The target is an antitoxin VbhA domain-containing protein from Hyphomicrobiales, and the sequence shown may be just one domain of it.

Target sequence: MASTLEKARISDAEMKKRRRLVNSADHSNAMEGLKRDPATDHIFKAFIRGEIEATDIVPMLKEFRAANG

The site combines the target's N-terminal stretch, M1 to K7, with helical residues between H42 and A46 and between T55 and A67, plus the loop from E51 to E53. It offers both nonpolar and acidic side chains.

The binder is a nanobody of 124 residues, and both chains are numbered sequentially, without an antibody numbering scheme.

Starting design: EVQLVESGGGLVQPGGSLRLSCAASGRTFGVFRAGWYRQAPGKGRELVAGIRVHSGSTGYADSVKGRFTISRDNAKNTLYLQMNSLRPEDTAVYYCAFVKLLPDDSDDGPKTYWGQGTLVTVSS

Structure prediction before any mutation:
């Protein structure tokens, strides 16, 4: 168990891997004429930093859109 | 913003059980982790149990593993801590905490919201 709920517990190598995954998804979307909504950047930044996990991304995007739609 | 109210504390004999509740209200969207901390007299606040809101994955401090269970109501606004086989060293003020990801551009990271605390006393 981490000593706090807030502390990131992932390595620098994992953070770099997550950065590459997000960049690759953005590139693939751009090739299809799609752009990620910049208003959701905070969610993907938190994933890269290890503050949230991949399983948080879709639910948090849905909550964000519902609160702002 | 987010308001948390703990309840369920009290005086209990060693070996007894208590169930703590944490009712959340206000702007709770963006919460992705929740948990229980405790602070014994003269000691620092320590994480007791945590839950990941979306996956349901849980974690526990070694001192309570197998005795305490964290859970959430299906309605999502209430966090619980079931405490079994209580010991005198479990005596503390228990706090619930919710961690929320804010949508601003800041790199400050997530924000933690705290309840007021509920006292648990385990004594003969």
């Amino acid at each position: 168990m981490a000593s706090t709920l807030e502390k990131a517990r992932i390595s620098d190598a994992e953070m770099k891997k997550r950065r590459r995954l997000v960049n690759s998804a953005d590139h693939s979307n751009a090739m299809e004429g799609l752009k990620r909504d910049p208003a959701t950047d905070h969610i993907f930044k938190a994933f890269i930093r290890g503050e949230i996990e991949a399983t948080d991304i879709v639910p948090m995007l849905k909550e964000f859109r519902a609160a702002n739609g | 913003e987010v308001q948390l109210v703990e309840s369920g504390g009290g005086l209990v004999q060693p070996g007894g059980s208590l169930r703590l509740s944490c009712a959340a209200s206000g702007r709770t969207f963006g919460v992705f982790r929740a948990g229980w901390y405790r602070q014994a007299p003269g000691k620092g606040r320590e994480l007791v149990a945590g839950i990941r809101v979306h996956s349901g994955s849980t974690g526990y401090a070694d001192s309570v593993k197998g005795r305490f269970t964290i859970s959430r109501d299906n309605a999502k606004n209430t966090l619980y801590l079931q405490m079994n086989s209580l010991r005198p060293e479990d005596t503390a003020v228990y706090y619930c905490a919710f961690v929320k990801l804010l949508p601003d551009d800041s790199d400050d990271g997530p924000k933690t919201y705290w309840g007021q605390g509920t006292l648990v006393t385990v004594s003969s």

Every structure and outcome here is a prediction, with no measured affinity behind it. Each variant carries mutations in the binder and is compared with the parent, the best design up to that point.

## Tyrosine at 99

What happens with V99Y, in CDR3, where valine rests against the target's L5 and E6? The mutation is predicted to weaken binding greatly. The model cannot place this variant on the target with confidence, so there are no new contacts to read. The aromatic ring may be too large for the space.

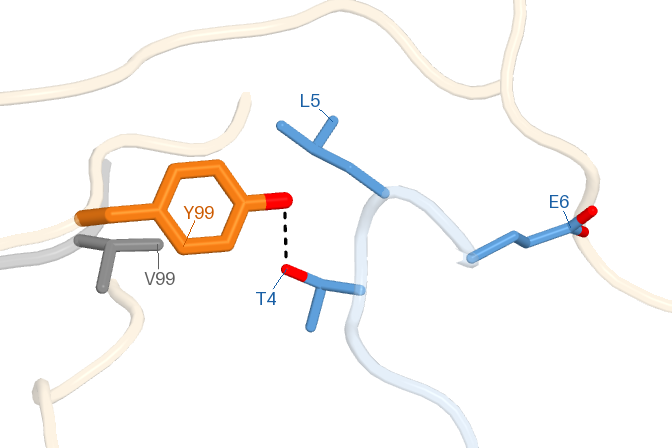
V99Y near target T4, L5 and E6, with the old side chain in gray, the new one in orange and the target's residues in blue. Here and below, any dashes link polar atoms that lie close in one sampled model; the description keeps to bonds found in a majority of the models.

## Isoleucine at 110

How does P110I fare, replacing a CDR3 proline that lies against target E51? It scores about level with the parent, which stays. Isoleucine keeps the E51 contact and reaches target E6, while the backbone of binder D108 gains a hydrogen bond to target R49. The position seems tolerant, but these additions bring no predicted benefit.

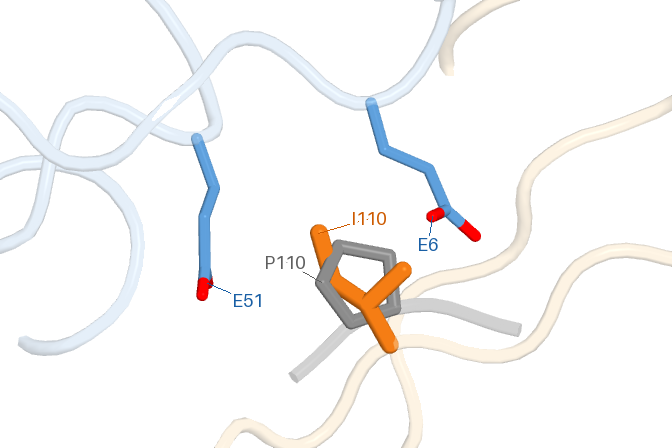
P110I with target E6 and E51.

## Arginine at 101

CDR3 residue L101 nestles among the target's H42, I43, A46 and M60, so what does L101R do? It is a large predicted loss. No reliable bound arrangement emerges. The patch is mostly nonpolar, and burying a long, charged side chain there is probably costly.

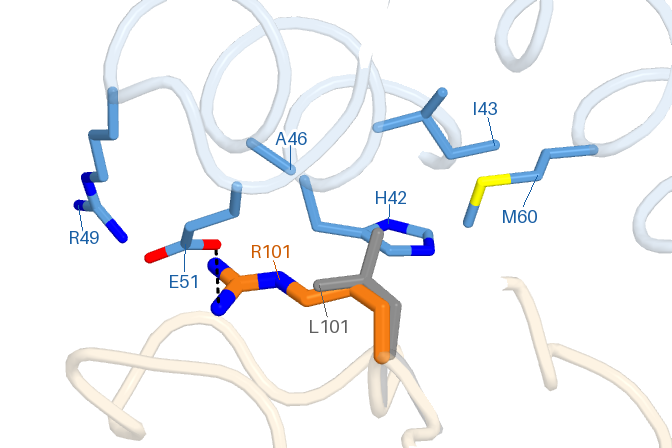
L101R with target H42, I43, A46, R49, E51 and M60.

## Positions 29 and 107

What comes of F29V/D107P, given that F29 in CDR1 touches target A67 and D107 in CDR3 only grazes target R49? The pair is expected to help, and this variant becomes the parent. V29 contacts both E63 and A67 on the target, while P107 makes no lasting contact with it. Valine may sit more comfortably against the helix, or proline may stiffen CDR3 in a useful shape, but the two effects cannot be separated here.

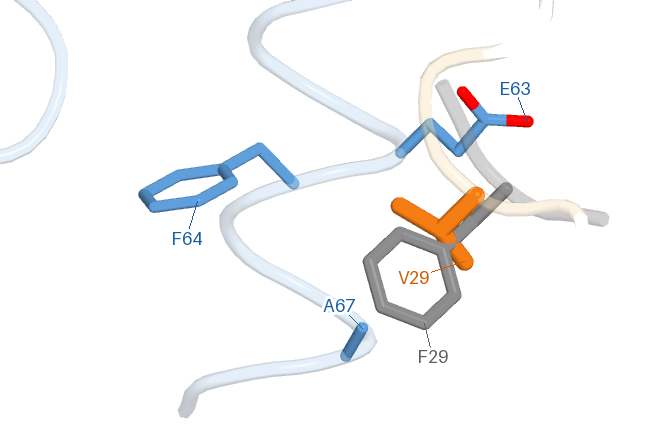
F29V with target E63, F64 and A67.

## Tyrosine at 33

R33 in CDR1 leans on target L5 and hydrogen-bonds to its backbone, so how does R33Y compare? It scores below the parent. Tyrosine moves both interactions to target T4. Binder R52 gains a salt bridge to target D56, and binder H54 gains hydrogen bonds to D56 and E63. However, the binder loses hydrogen bonds from G30 to target E63, Y37 to the L5 backbone and T112 to E6. The new bonds apparently do not make up for the old ones.

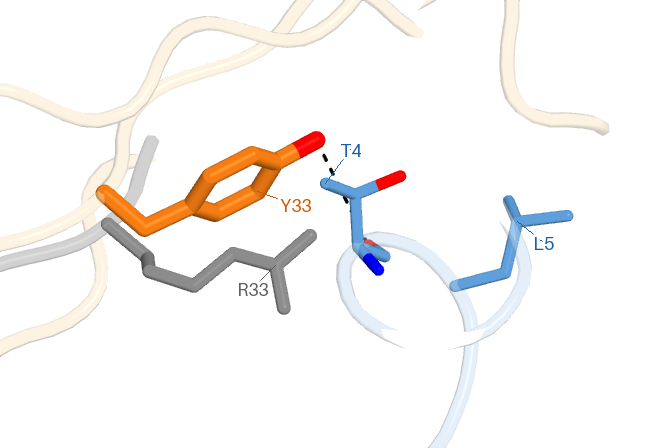
R33Y with target T4 and L5.

## Positions 50 and 52

What about G50F/R52Y in CDR2, where G50 brushes target M1 and L5, and R52 skims the acidic E51, E53 and D56? The variant is much less likely to bind, by the model. F50 meets target A2 and L5, and Y52 makes only glancing contact with K7, E53 and D56. Binder L47 loses target M1, and binder T112 loses its hydrogen bond to E6. Crowding of the target's N-terminus and removal of a positive charge near acids are both plausible causes.

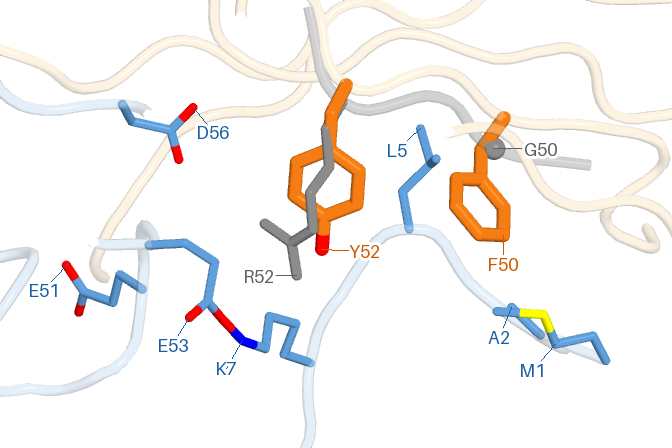
G50F/R52Y with target M1, A2, L5, K7, E51, E53 and D56.

## Serine at 97

What is the effect of A97S, at the base of CDR3, where alanine only just reaches target L5? It is expected to hurt. Serine has no consistent contact with the target. Binder R33 and Y37 both lose their hydrogen bonds to the L5 backbone, and R33 also stops resting on that residue. A polar hydroxyl may unsettle the nonpolar seat for this leucine.

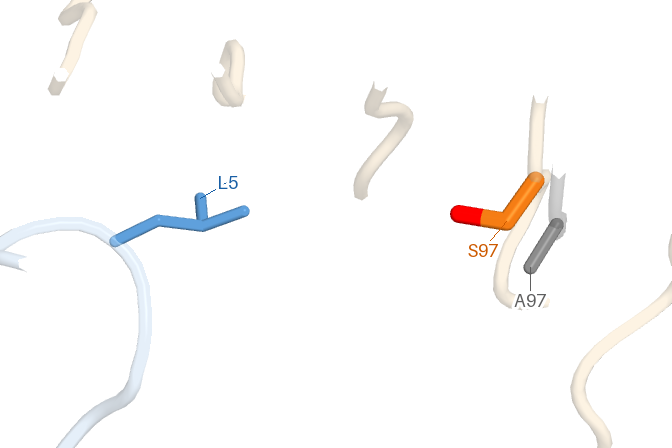
A97S with target L5.

## Positions 50 and 112

How does G50A/T112I turn out, with G50 lightly touching target M1 and L5, and T112 in CDR3 hydrogen-bonded to target E6? Predicted binding is essentially unchanged, and the parent is kept. A50 still grazes L5, and I112 lies against E6 without the hydrogen bond. That bond appears dispensable, at least in this combination.

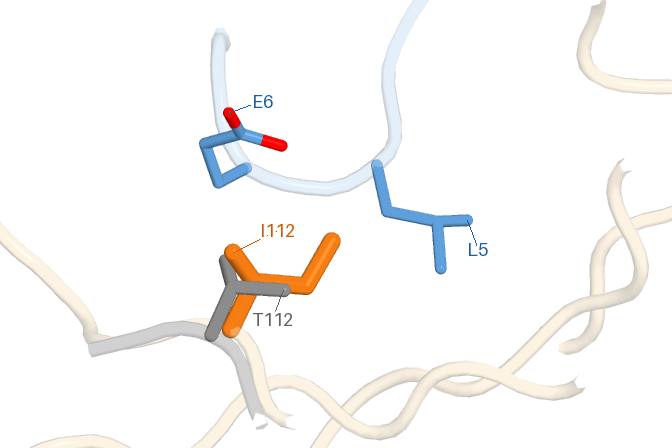
T112I with target L5 and E6.

## Glycine at 99

What follows from V99G, which removes the side chain that meets target L5 and E6? It scores far below the parent. Glycine holds no stable contact, and the binder settles differently on the target. Binder R33 loses its bond to the L5 backbone, and binder L47 loses target M1 and S3. With tyrosine also faring poorly, the position seems to need a side chain of about valine's size.

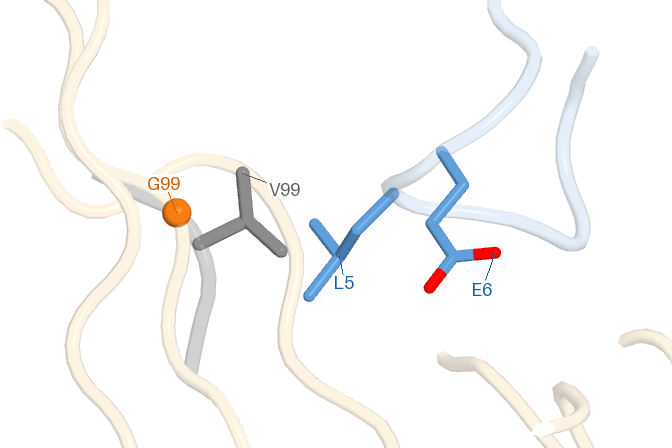
V99G with target L5 and E6.

## Positions 29 and 99

V29 touches target E63 and A67, and V99 touches L5 and E6, so what does V29F/V99A bring? It is predicted to weaken binding sharply. Both new residues keep those partners, and binder R52 gains a salt bridge to target E53, but binder L47 loses target S3 and T4. Alanine may underfill the space beside L5, which would fit the glycine result. The return of phenylalanine at 29 could contribute too, so neither mutation can take the blame alone.

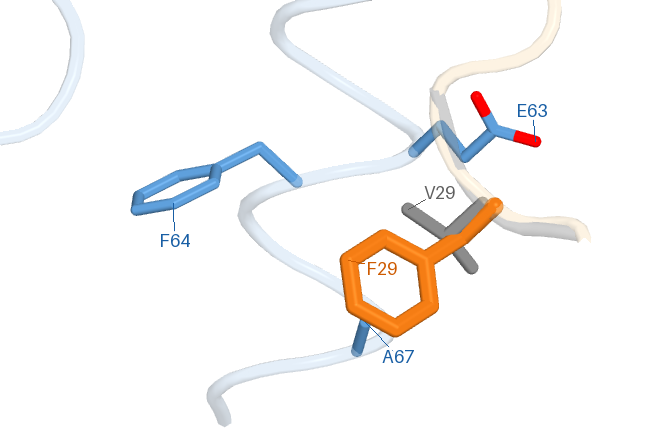
V29F with target E63, F64 and A67.

## Positions 35 and 54

Where does G35Y/H54S lead, when G35 in CDR1 grazes target L5 and H54 in CDR2 lies across target D56, P59 and M60? The result is a large predicted loss. S54 hydrogen-bonds to D56 and keeps P59 but gives up M60, while Y35 only brushes target T4. The binder changes its seating, gaining a salt bridge from R52 to target D56 and a hydrogen bond from S57 to T4, but R33 and Y37 lose their bonds to the L5 backbone. Tyrosine may push L5 out of place, though the smaller residue at 54 could also matter.

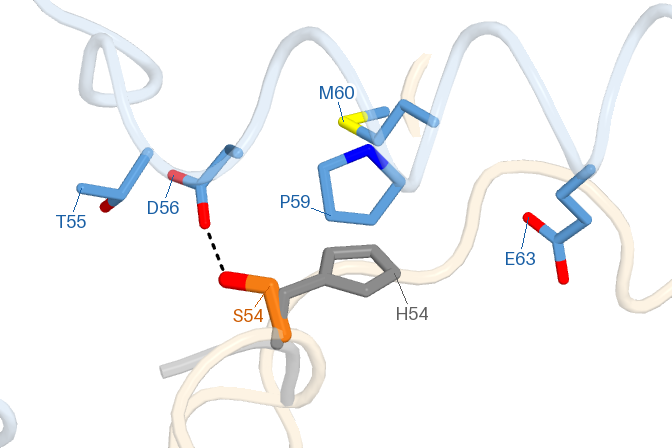
H54S with target T55, D56, P59, M60 and E63.

## Arginine at 54

How does H54R do in place of the histidine that covers target D56, P59 and M60? It is expected to hurt badly. The model finds no dependable way to seat the variant. Although arginine could in principle pair with the nearby acids, a compact ring may suit the surface of P59 and M60 better.

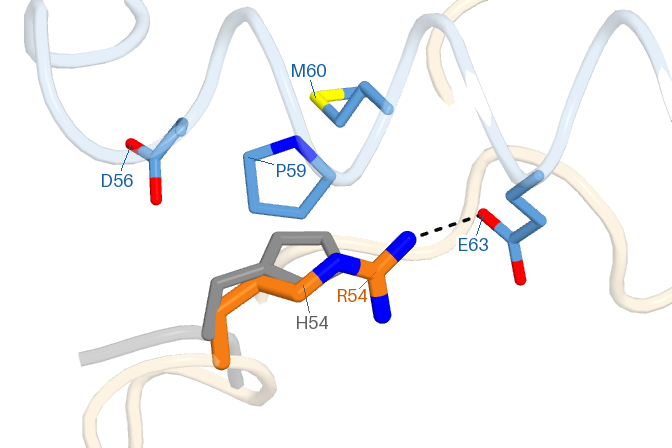
H54R with target D56, P59, M60 and E63.

## Asparagine at 30

G30 in CDR1 hydrogen-bonds to target E63 through its backbone, so what does G30N change? It is a predicted gain, and the variant becomes the new parent. Asparagine keeps that backbone bond, rests against target M60, and uses its side chain to hydrogen-bond to E63 and the M60 backbone. Binder H54 also gains a hydrogen bond to target D56. A short amide seems well sized to reach these polar partners without displacing its neighbors.

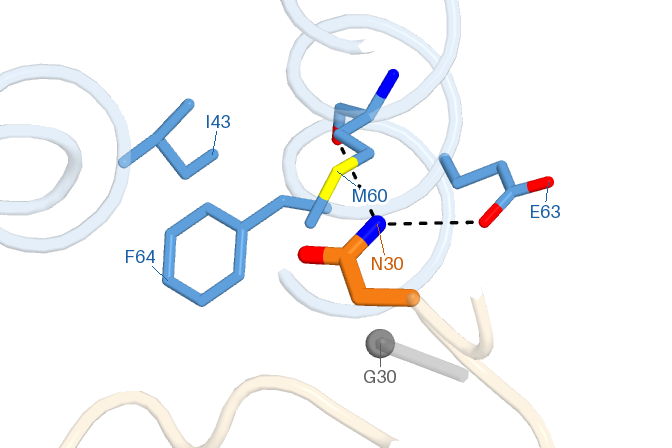
G30N with target I43, M60, E63 and F64.

## Tyrosine at 33 with N30

What does R33Y do in this parent, where arginine still touches target L5 and bonds to its backbone? The variant is less likely to bind, by the model. Tyrosine stays against L5 this time but forms no hydrogen bond to it. Binder Y37 loses its own bond to the L5 backbone, and binder L47 loses target M1 and S3. Both R33Y variants give up the bonds to that backbone, which suggests that they matter.

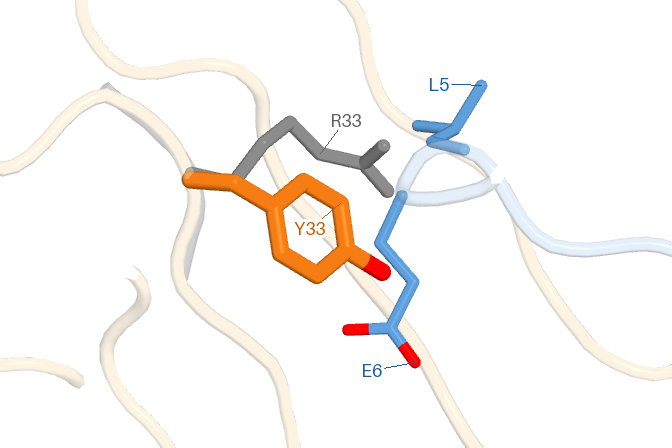
R33Y with target L5 and E6.

## Tryptophan at 30

What happens when N30W replaces the asparagine bonded to target E63 and the M60 backbone? It scores far below the parent. Tryptophan spreads over target H42, M60 and F64, still bonds to the M60 backbone, and keeps its own backbone bond to E63. The side-chain bond to E63 disappears, as does the contact between binder V29 and target A67. Since glycine also lacks that side-chain bond, the ring's bulk is probably part of the problem.

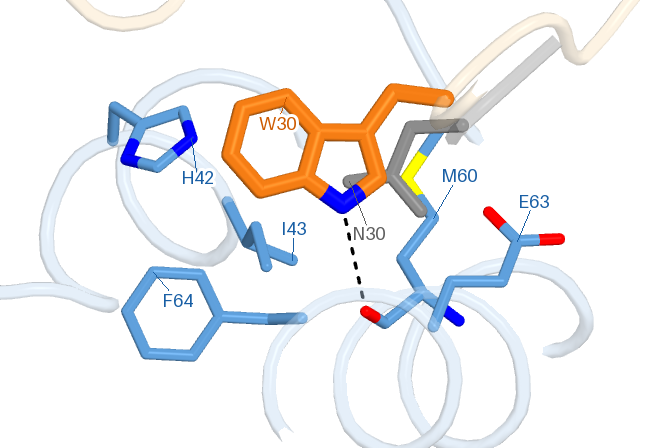
N30W with target H42, I43, M60, E63 and F64.

## Leucine at 103

How does P103L fare, changing a CDR3 proline that sits against target H42 and F64? It is predicted to weaken binding considerably. Leucine keeps F64 and trades the close fit against H42 for a hydrogen bond from its backbone, while binder N30 loses its side-chain bond to target E63. Proline's rigid ring may hold the loop in a shape that fits this patch.

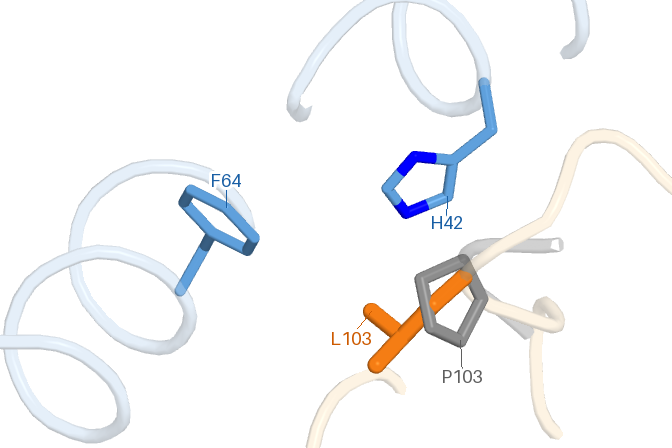
P103L with target H42 and F64.

## The design and its site

The best design overall carries F29V/G30N/D107P. It scores far above the starting design, and the model is moderately confident of its interface.

Final design: EVQLVESGGGLVQPGGSLRLSCAASGRTVNVFRAGWYRQAPGKGRELVAGIRVHSGSTGYADSVKGRFTISRDNAKNTLYLQMNSLRPEDTAVYYCAFVKLLPDDSPDGPKTYWGQGTLVTVSS

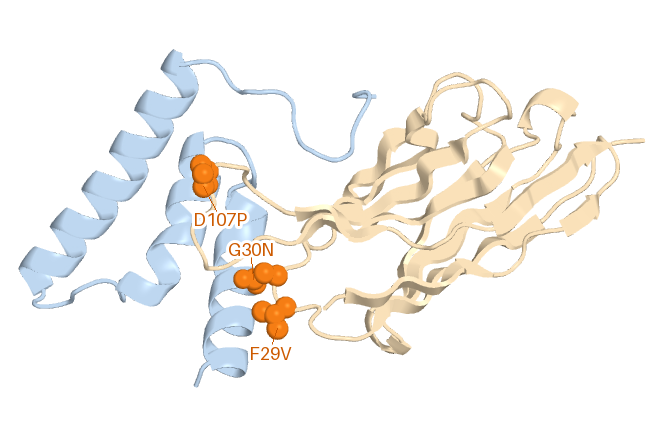
The whole final complex, with the target in pale blue, the binder in pale orange and the side chains that differ from the start as orange spheres.

The predictions favor a binder that cradles the target's L5. Binder R33 and Y37 hydrogen-bond to its backbone, V99 supplies a medium-sized nonpolar side chain, and L47 lines the N-terminal stretch. Alanine is preferred to serine at 97, and small residues are the safer choice at 35 and 50, although bulky ones were tried there only alongside other mutations.

On the target's helices, the model favors leucine at binder position 101, proline at 103 and histidine at 54, with F32 against target E51, I52 and M60. A short polar side chain at 30, asparagine here, links target M60 and E63. V29 and P107 are favored as a pair. Binder D105 forms a salt bridge with target K45, though its value is untested, and positions 110 and 112 appear to tolerate isoleucine.

The changes to avoid, by these predictions, are arginine at 54 or 101, large rings at 30 or 99, glycine at 99, leucine at 103, and anything that trades away the hydrogen bonds to the backbone of target L5.